# Editing a nanobody against a Rhodoluna Pleckstrin homology domain

The target is a bacterial Pleckstrin homology domain-containing protein from Rhodoluna.

Target sequence: MAQIELTQTHMLIKLTRGEKIFGLHGDFKIPAALIRGAEVADKDVWKTFGLRLPGTSIPTLLAYGSYLRFGKTGGWTFALWRSNQPAITLTLATSATQRYKRLVISTDNAQALADEINDALVAC

Starting nanobody, numbered sequentially along the chain: EVQLVESGGGLVQAGESLRLSCAASGSSFSPSFWGWYRQPPGKQREGVAAIWLATYIRYAESVKGRFAISKANAKNTVYLQMNSLRPEDTAVYYCKVSHNFTPYWGQGTQVTVSS

Co-folded model of the target and the binder:
């Protein structure tokens, strides 16, 4: 399962070797300034991912990889999602080196991490 | 276990300044979040200022330009400098710290601003 670490300036999302292979992506290093929101994902969050690009999924059970939604609210989503585990949805700004508007990551710390991020963003 | 000790509150006149301190004590301690909150009389607690991941600093719109948050890493202490105080700033002020995904709250310090 992916490990989420908070460093002095960044959030690191460390993928296992299997997650990198089946999700076709490496680790994420996300500056705090790019994080726009966080929430604990609903069990149905997989229905919102959009068009699946090559990756790995087992319908209703897991989704590993990149997804694209079209339209004004569209954008890239990266998922490391398993239906039997809590997941966090991170809303991000895009940059020259980071294209995803959304990450959906299964993690044991989903609620605690979402609470901390929301405190940091909403405290102002 | 982490313990937070707040200080610096009191009664002041409008236009004056106060500096709040929140010292964290305990064993090995490396917080990812430092924040100040306040609860005005008869109202819900609201965020005032925060430092996240050492470099991300946010302020409530109502205090921008008047309040400044800072920290001294060597002392495990976060500060809130409150300038140009208004009667509307009257509240119990709380510090909050997150360490290893666990939040800790101070007991609060009263700030009263008279006109």
């Amino acid at each position: 399962m992916a490990q989420i670490e908070l460093t002095q300036t960044h959030m690191l999302i460390k993928l296992t070797r299997g997650e990198k292979i089946f999700g076709l992506h490496g680790d994420f290093k996300i500056p705090a300034a790019l994080i726009r929101g966080a929430e604990v994902a609903d069990k149905d969050v997989w229905k919102t991912f959009g068009l699946r690009l090559p990756g790995t999924s087992i319908p209703t059970l897991l989704a590993y990889g990149s997804y694209l939604r079209f339209g004004k609210t569209g954008g890239w989503t990266f998922a490391l999602w398993r239906s039997n585990q809590p997941a966090i949805t991170l809303t991000l700004a895009t940059s020259a080196t980071q294209r995803y508007k959304r990450l959906v990551i299964s993690t044991d710390n989903a609620q605690a991490l979402a609470d901390e991020i929301n405190d940091a963003l909403v405290a102002c | 276990e982490v313990q937070l000790v707040e200080s610096g509150g009191g009664l002041v006149q409008a236009g004056e300044s106060l500096r709040l301190s929140c010292a964290a004590s305990g064993s090995s301690f490396s917080p990812s979040f430092w924040g100040w909150y306040r609860q005005p009389p008869g109202k819900q607690r609201e965020g005032v200022a925060a430092i996240w991941l050492a470099t991300y600093i946010r302020y409530a719109e109502s205090v921008k330009g008047r309040f400044a948050i800072s920290k001294a890493n060597a002392k495990n202490t976060v500060y809130l400098q409150m300038n140009s105080l208004r009667p509307e700033d009257t509240a119990v002020y709380y510090c909050k710290v997150s360490h290893n995904f666990t939040p800790y709250w101070g007991q609060g310090t009263q700030v009263t601003v008279s006109s």

All structures and binding effects here are computed, and would take experiments to confirm.

## Round 1: Y to R at position 59

This CDR2 edit brings a predicted gain, and the variant becomes the parent sequence. The tyrosine only grazes target C124, and the arginine has no lasting contact. The benefit may be indirect: binder Y37 gains a hydrogen bond to target D119, while other CDR2 contacts shift.

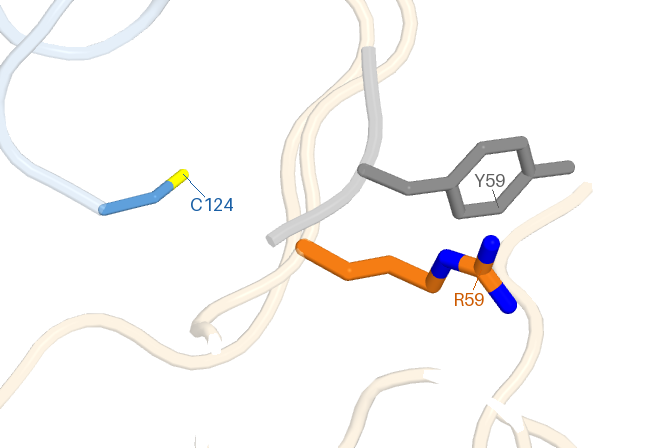
Y to R at position 59 near target C124, with the old side chain gray, the new one orange and target residues blue. The close-ups each come from a single predicted structure, whose polar contacts are dashed; the text follows the consensus of the predictions, so the two can differ.

## Round 2: S to N at position 98

The edit comes out behind in the prediction and is dropped. Both side chains rest against target E116 from CDR3. The larger asparagine may nudge the pose, since binder L53 leaves target Q8 and binder T55 leaves target A32 and A33.

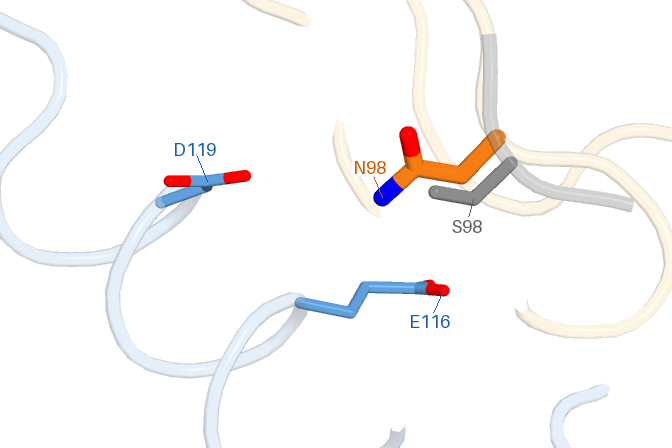
S to N at position 98, with target E116 and D119.

## Round 3: F to P at position 101

The result is a large predicted loss, so F101 stays. Its ring reaches from CDR3 to target I4, L6, N109 and L113, whereas the variant cannot be placed reliably. Proline removes the ring, restricts the backbone and lacks an amide hydrogen, any of which could matter.

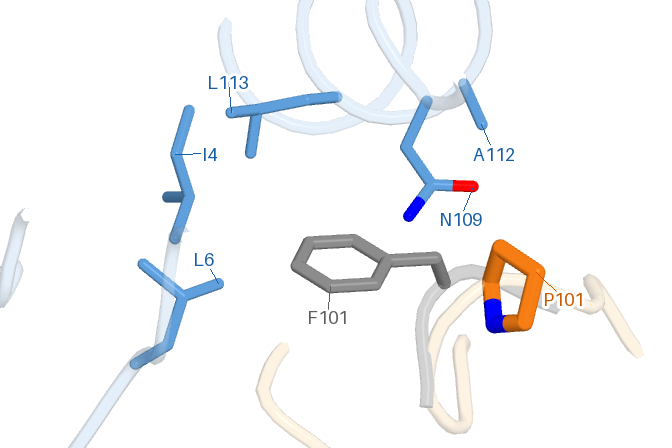
F to P at position 101, overlaid on the earlier pose, with target I4, L6, N109 and L113.

## Round 4: S to R at position 30, S to A at 32, T to R at 55, F to L at 101

This set falls far behind in the prediction and is discarded. Alanine cannot make binder S32's hydrogen bond to target E116, and bulky arginines replace small residues near target Q8, A32 and A33. With no dependable pose, the cause stays open.

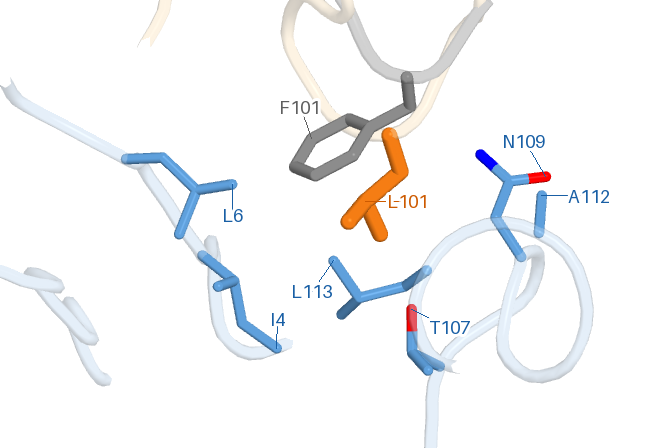
F to L at position 101, with target I4, L6, N109 and L113.

## Round 5: L to T at position 53

A large predicted loss keeps L53 in the parent sequence. This CDR2 leucine lies against target L6 and Q8, and the threonine variant finds no convincing placement. A shorter, more polar side chain probably fills that space poorly.

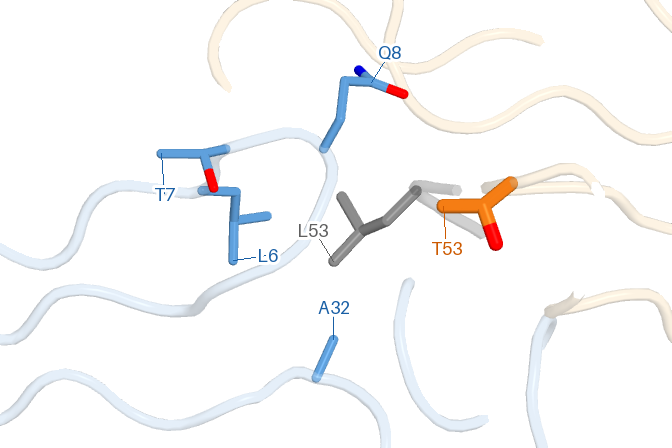
L to T at position 53, overlaid on the earlier pose, with target L6 and Q8.

## Round 6: Y to E at position 56, R to Q at 58, S to T at 98, F to L at 101

Together these come out behind in the prediction, and none is kept. Binder E56 loses the tyrosine's hydrogen bonds and its packing with target A33 and L121, a nonpolar patch that probably suits a charge poorly. Binder Q58 gives up target C124, T98 still meets target E116, and L101 no longer reaches target I4 or L6.

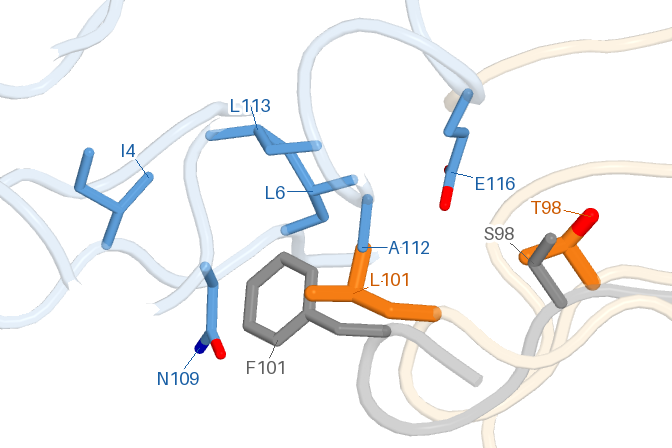
F to L at position 101 and S to T at 98, with target I4, L6, L113 and E116.

## Round 7: F to L at position 33, Y to R at 56, S to P at 98, F to N at 101

The combination is dropped after a large predicted loss. It removes aromatic rings from all three CDRs, including binder F33, which covers target E116, D119 and A120. The resulting pose is too uncertain to separate the effects.

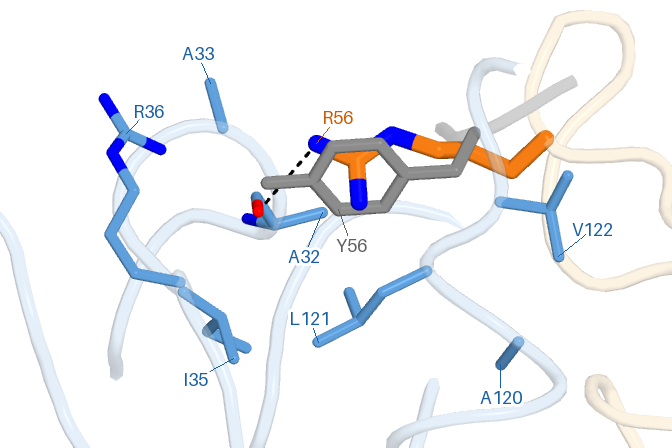
Y to R at position 56, with target A32, A33, R36 and L121.

## Round 8: S to T at position 32, A to H at 50, Y to F at 56, F to G at 101

This variant comes out ahead in the prediction and becomes the parent sequence. Binder T32 preserves the serine's contacts with target L6 and E116. Binder H50 reaches further than alanine, hydrogen bonding to the backbone of target A120. Binder F56 sheds the tyrosine's hydrogen bonds but stays against target A33 and L121.

Binder G101 trades ring packing for a backbone hydrogen bond to target E116, so the ring is dispensable in this setting. No single edit can take the credit.

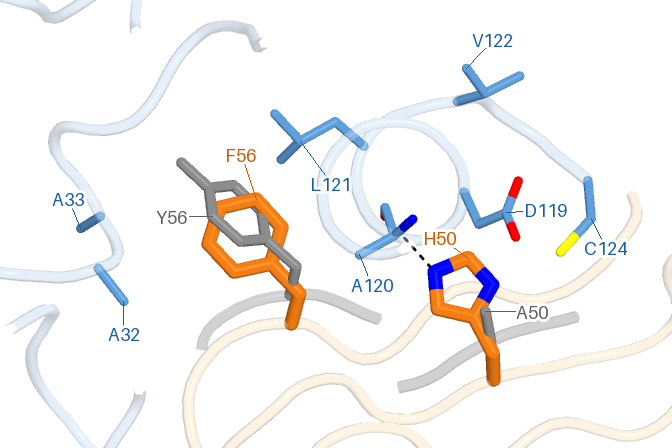
Y to F at position 56 and A to H at 50, with target A33, A120 and L121.

## Round 9: A to I at position 54

The edit gives a predicted loss, and A54 is retained. Isoleucine keeps this CDR2 position's backbone hydrogen bond with target Q8 and adds contact with target T9. The contacts do not explain the loss, though a branched, greasy side chain may suit this polar loop poorly.

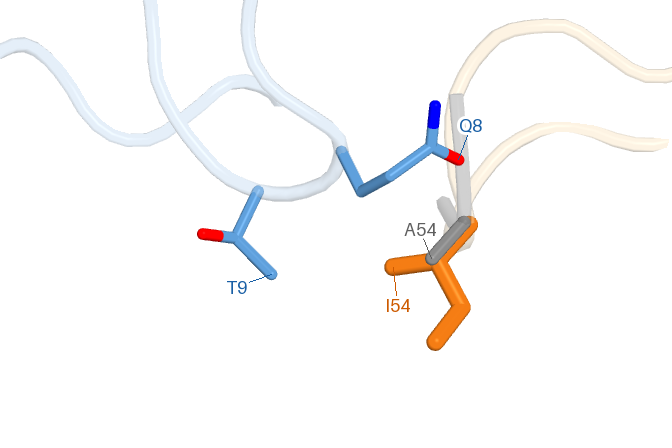
A to I at position 54, with target Q8 and T9.

## Round 10: F to H at position 33, L to F at 53, R to M at 58, R to K at 59

These land far behind in the prediction, leaving the parent sequence unchanged. No trustworthy pose emerges. Binder R58 and R59 only skim the target, so the likelier causes are a more polar ring against target A120 or a larger one beside target Q8.

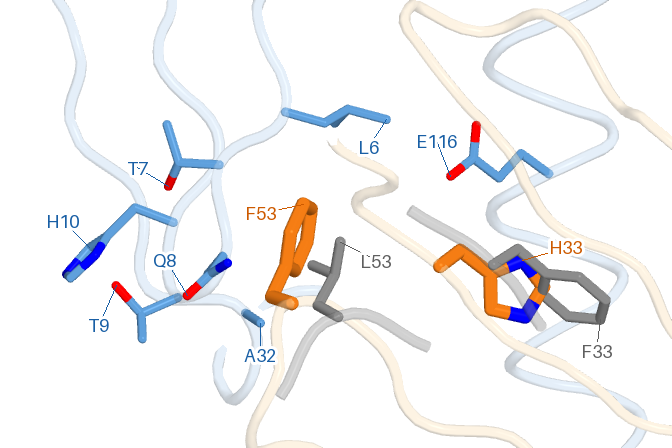
L to F at position 53 and F to H at 33, with target L6, Q8 and E116.

## Round 11: F to W at position 56, R to S at 58, R to L at 59, N to I at 100

A predicted loss rules this group out. Binder W56 and S58 gain hydrogen bonds to the backbone of target A32 and C124 respectively, and L59 remains peripheral. In CDR3, however, I100 loses the asparagine's hydrogen bonds with target L6 and N109, which may outweigh those additions.

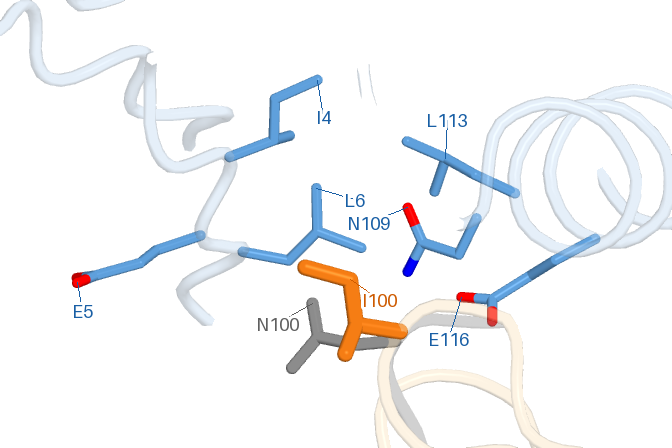
N to I at position 100, with target E5, L6 and N109.

## Round 12: P to L at position 31, G to V at 101

The pair comes out behind in the prediction and is set aside. Binder L31 gains a backbone hydrogen bond to target Q8. Binder V101 touches target A112, L113 and E116 but loses the glycine's hydrogen bond. Binder F33 also slips off target E116 and D119, suggesting that the added bulk disturbs the fit along this helix.

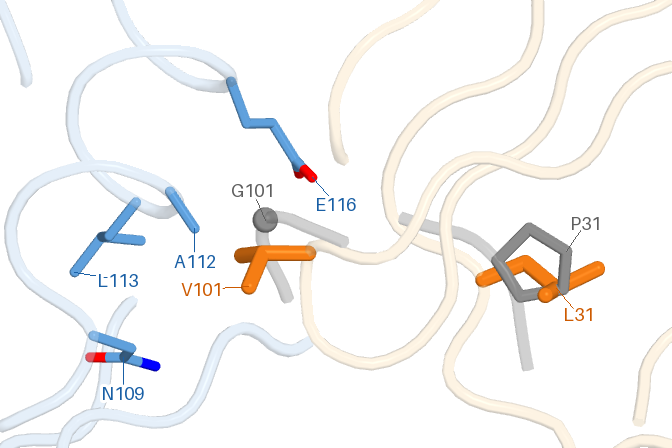
G to V at position 101 and P to L at 31, with target A112, L113 and E116.

## Round 13: R to Y at position 59

This reversal comes out about level in the prediction, so R59 stays. Either residue merely brushes target C124. The arginine's advantage in round 1 apparently depends on the surrounding sequence.

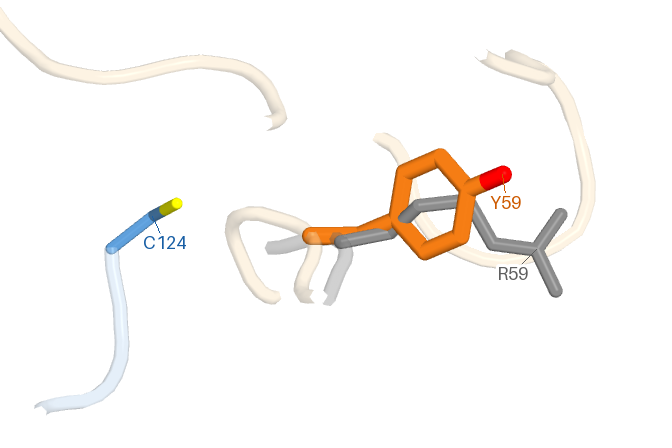
R to Y at position 59, with target C124.

## Round 14: F to S at position 29, H to Y at 99

A predicted gain makes this the new parent sequence. Binder position 29 has no persistent target contact before or after, and position 99 loses a faint touch with target E116. Contacts do not account for the gain, which might reflect the shapes of CDR1 and CDR3.

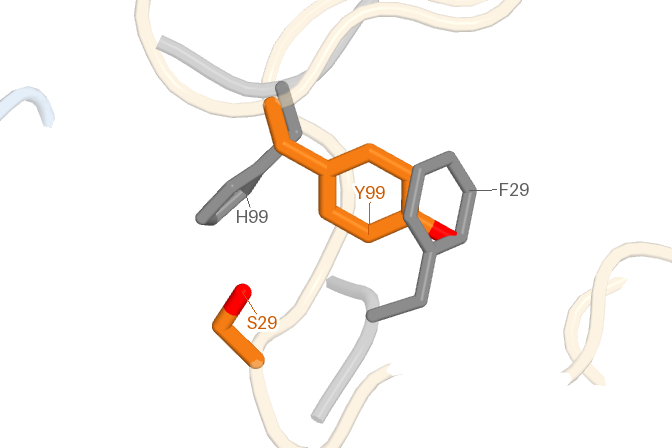
H to Y at position 99 and F to S at 29, with no target residue close enough to draw.

## Round 15: F to M at position 33, W to Q at 52

The predicted loss is large, and both rings are retained. Binder W52 contacts target L6, I117, A120 and L121 and hydrogen bonds to target E116, with binder F33 on the same helix. The variant has no reliable pose, plausibly because flexible chains cannot replace these broad surfaces.

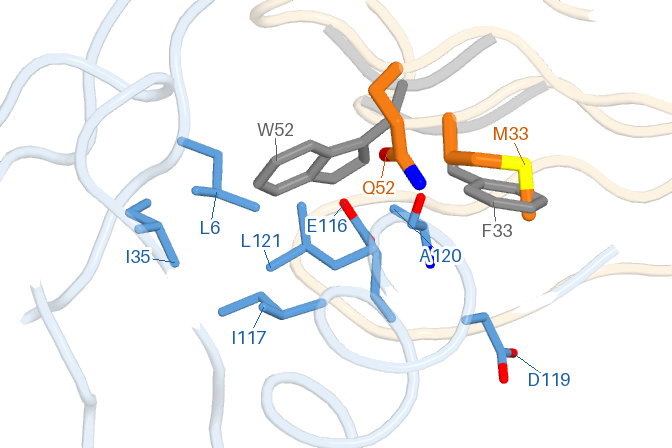
W to Q at position 52 and F to M at 33, overlaid on the earlier pose, with target L6, E116, I117 and A120.

## Round 16: L to Y at position 53, G to D at 101

These edits trail far behind in the prediction and are dropped. Tyrosine may crowd target Q8, while aspartate brings a negative charge to where the binder backbone meets acidic target E116. Without a credible pose, both explanations are tentative.

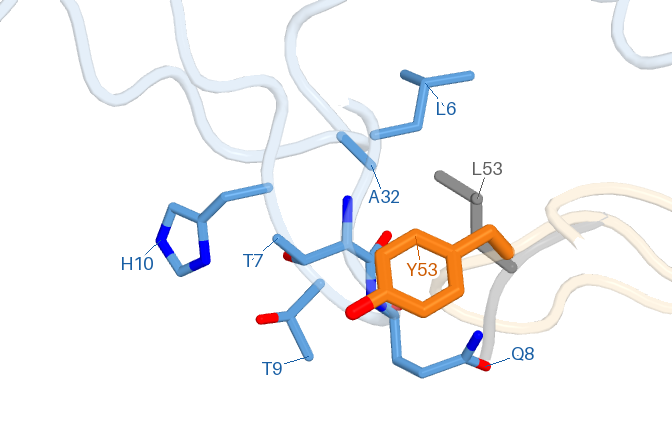
L to Y at position 53, overlaid on the earlier pose, with target L6, Q8 and T9.

## Round 17: T to P at position 32, L to F at 53, A to P at 54, G to M at 101

This set produces a large predicted loss and is not carried forward. Its placement is uncertain. Prolines could disrupt the hydrogen bonds from binder T32 to target E116 and binder A54 to target Q8, while the other edits add bulk at the interface.

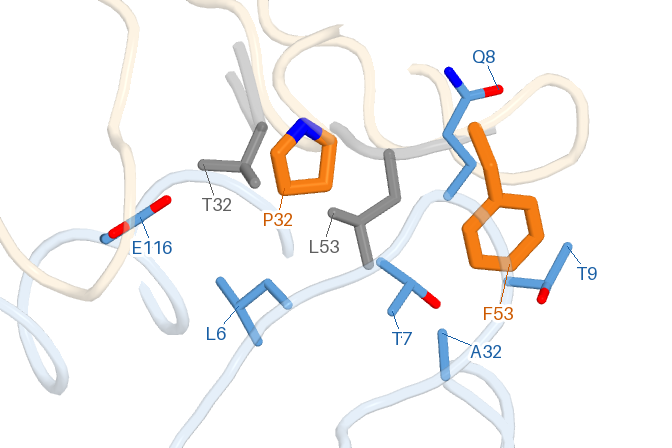
L to F at position 53 and T to P at 32, with target L6, Q8 and E116.

## Round 18: W to L at position 52, L to V at 53, F to H at 56, R to G at 59

The variant comes out far behind in the prediction, and the parent sequence stands. No dependable pose remains. Shrinking binder W52 and L53 and making position 56 more polar probably erodes CDR2's fit against target L6, Q8 and L121.

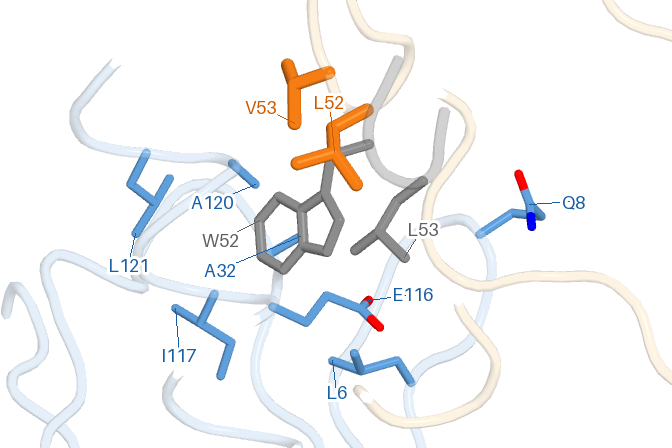
W to L at position 52 and L to V at 53, overlaid on the earlier pose, with target L6, Q8 and L121.

## The final design

The best design comes from round 14 and carries the edits of rounds 1, 8 and 14. It is far ahead of the start in the prediction, with a confidently modelled interface.

Final sequence: EVQLVESGGGLVQAGESLRLSCAASGSSSSPTFWGWYRQPPGKQREGVAHIWLATFIRRAESVKGRFAISKANAKNTVYLQMNSLRPEDTAVYYCKVSYNGTPYWGQGTQVTVSS

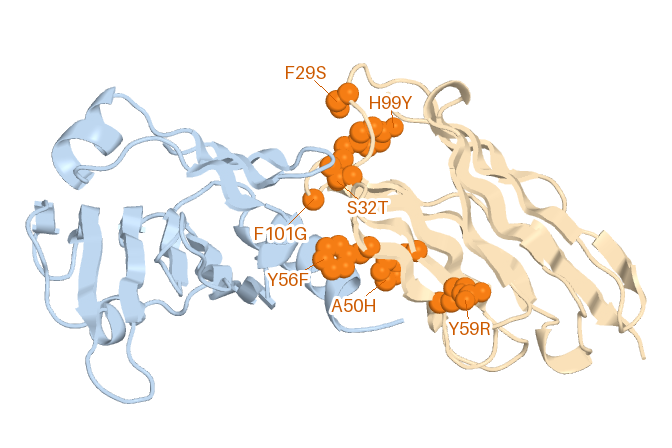
The final complex, with the target pale blue, the binder pale orange and side chains that differ from the start as orange spheres.

## What this target wants from a binder

Along the target helix from E116 to L121, the predictions favor aromatic binder residues F33, W52 and F56. Polar partners surround them: binder T32, W52 and the G101 backbone hydrogen bond to target E116, binder H50 bonds to the target A120 backbone, and binder K96 forms a salt bridge with target D119.

At the target's E5 to Q8 stretch, they favor leucine at binder position 53, a small alanine at 54 and a hydrogen-bonding asparagine at 100. The binder's P31 backbone and framework K71 also bond to target Q8.

The predictions discourage threonine at binder position 53, isoleucine at 54, asparagine at 98 and proline at 101, each tested alone. Evidence from combined edits also argues, less firmly, against replacing the rings at 33 and 52, placing a charge at 56, or enlarging G101.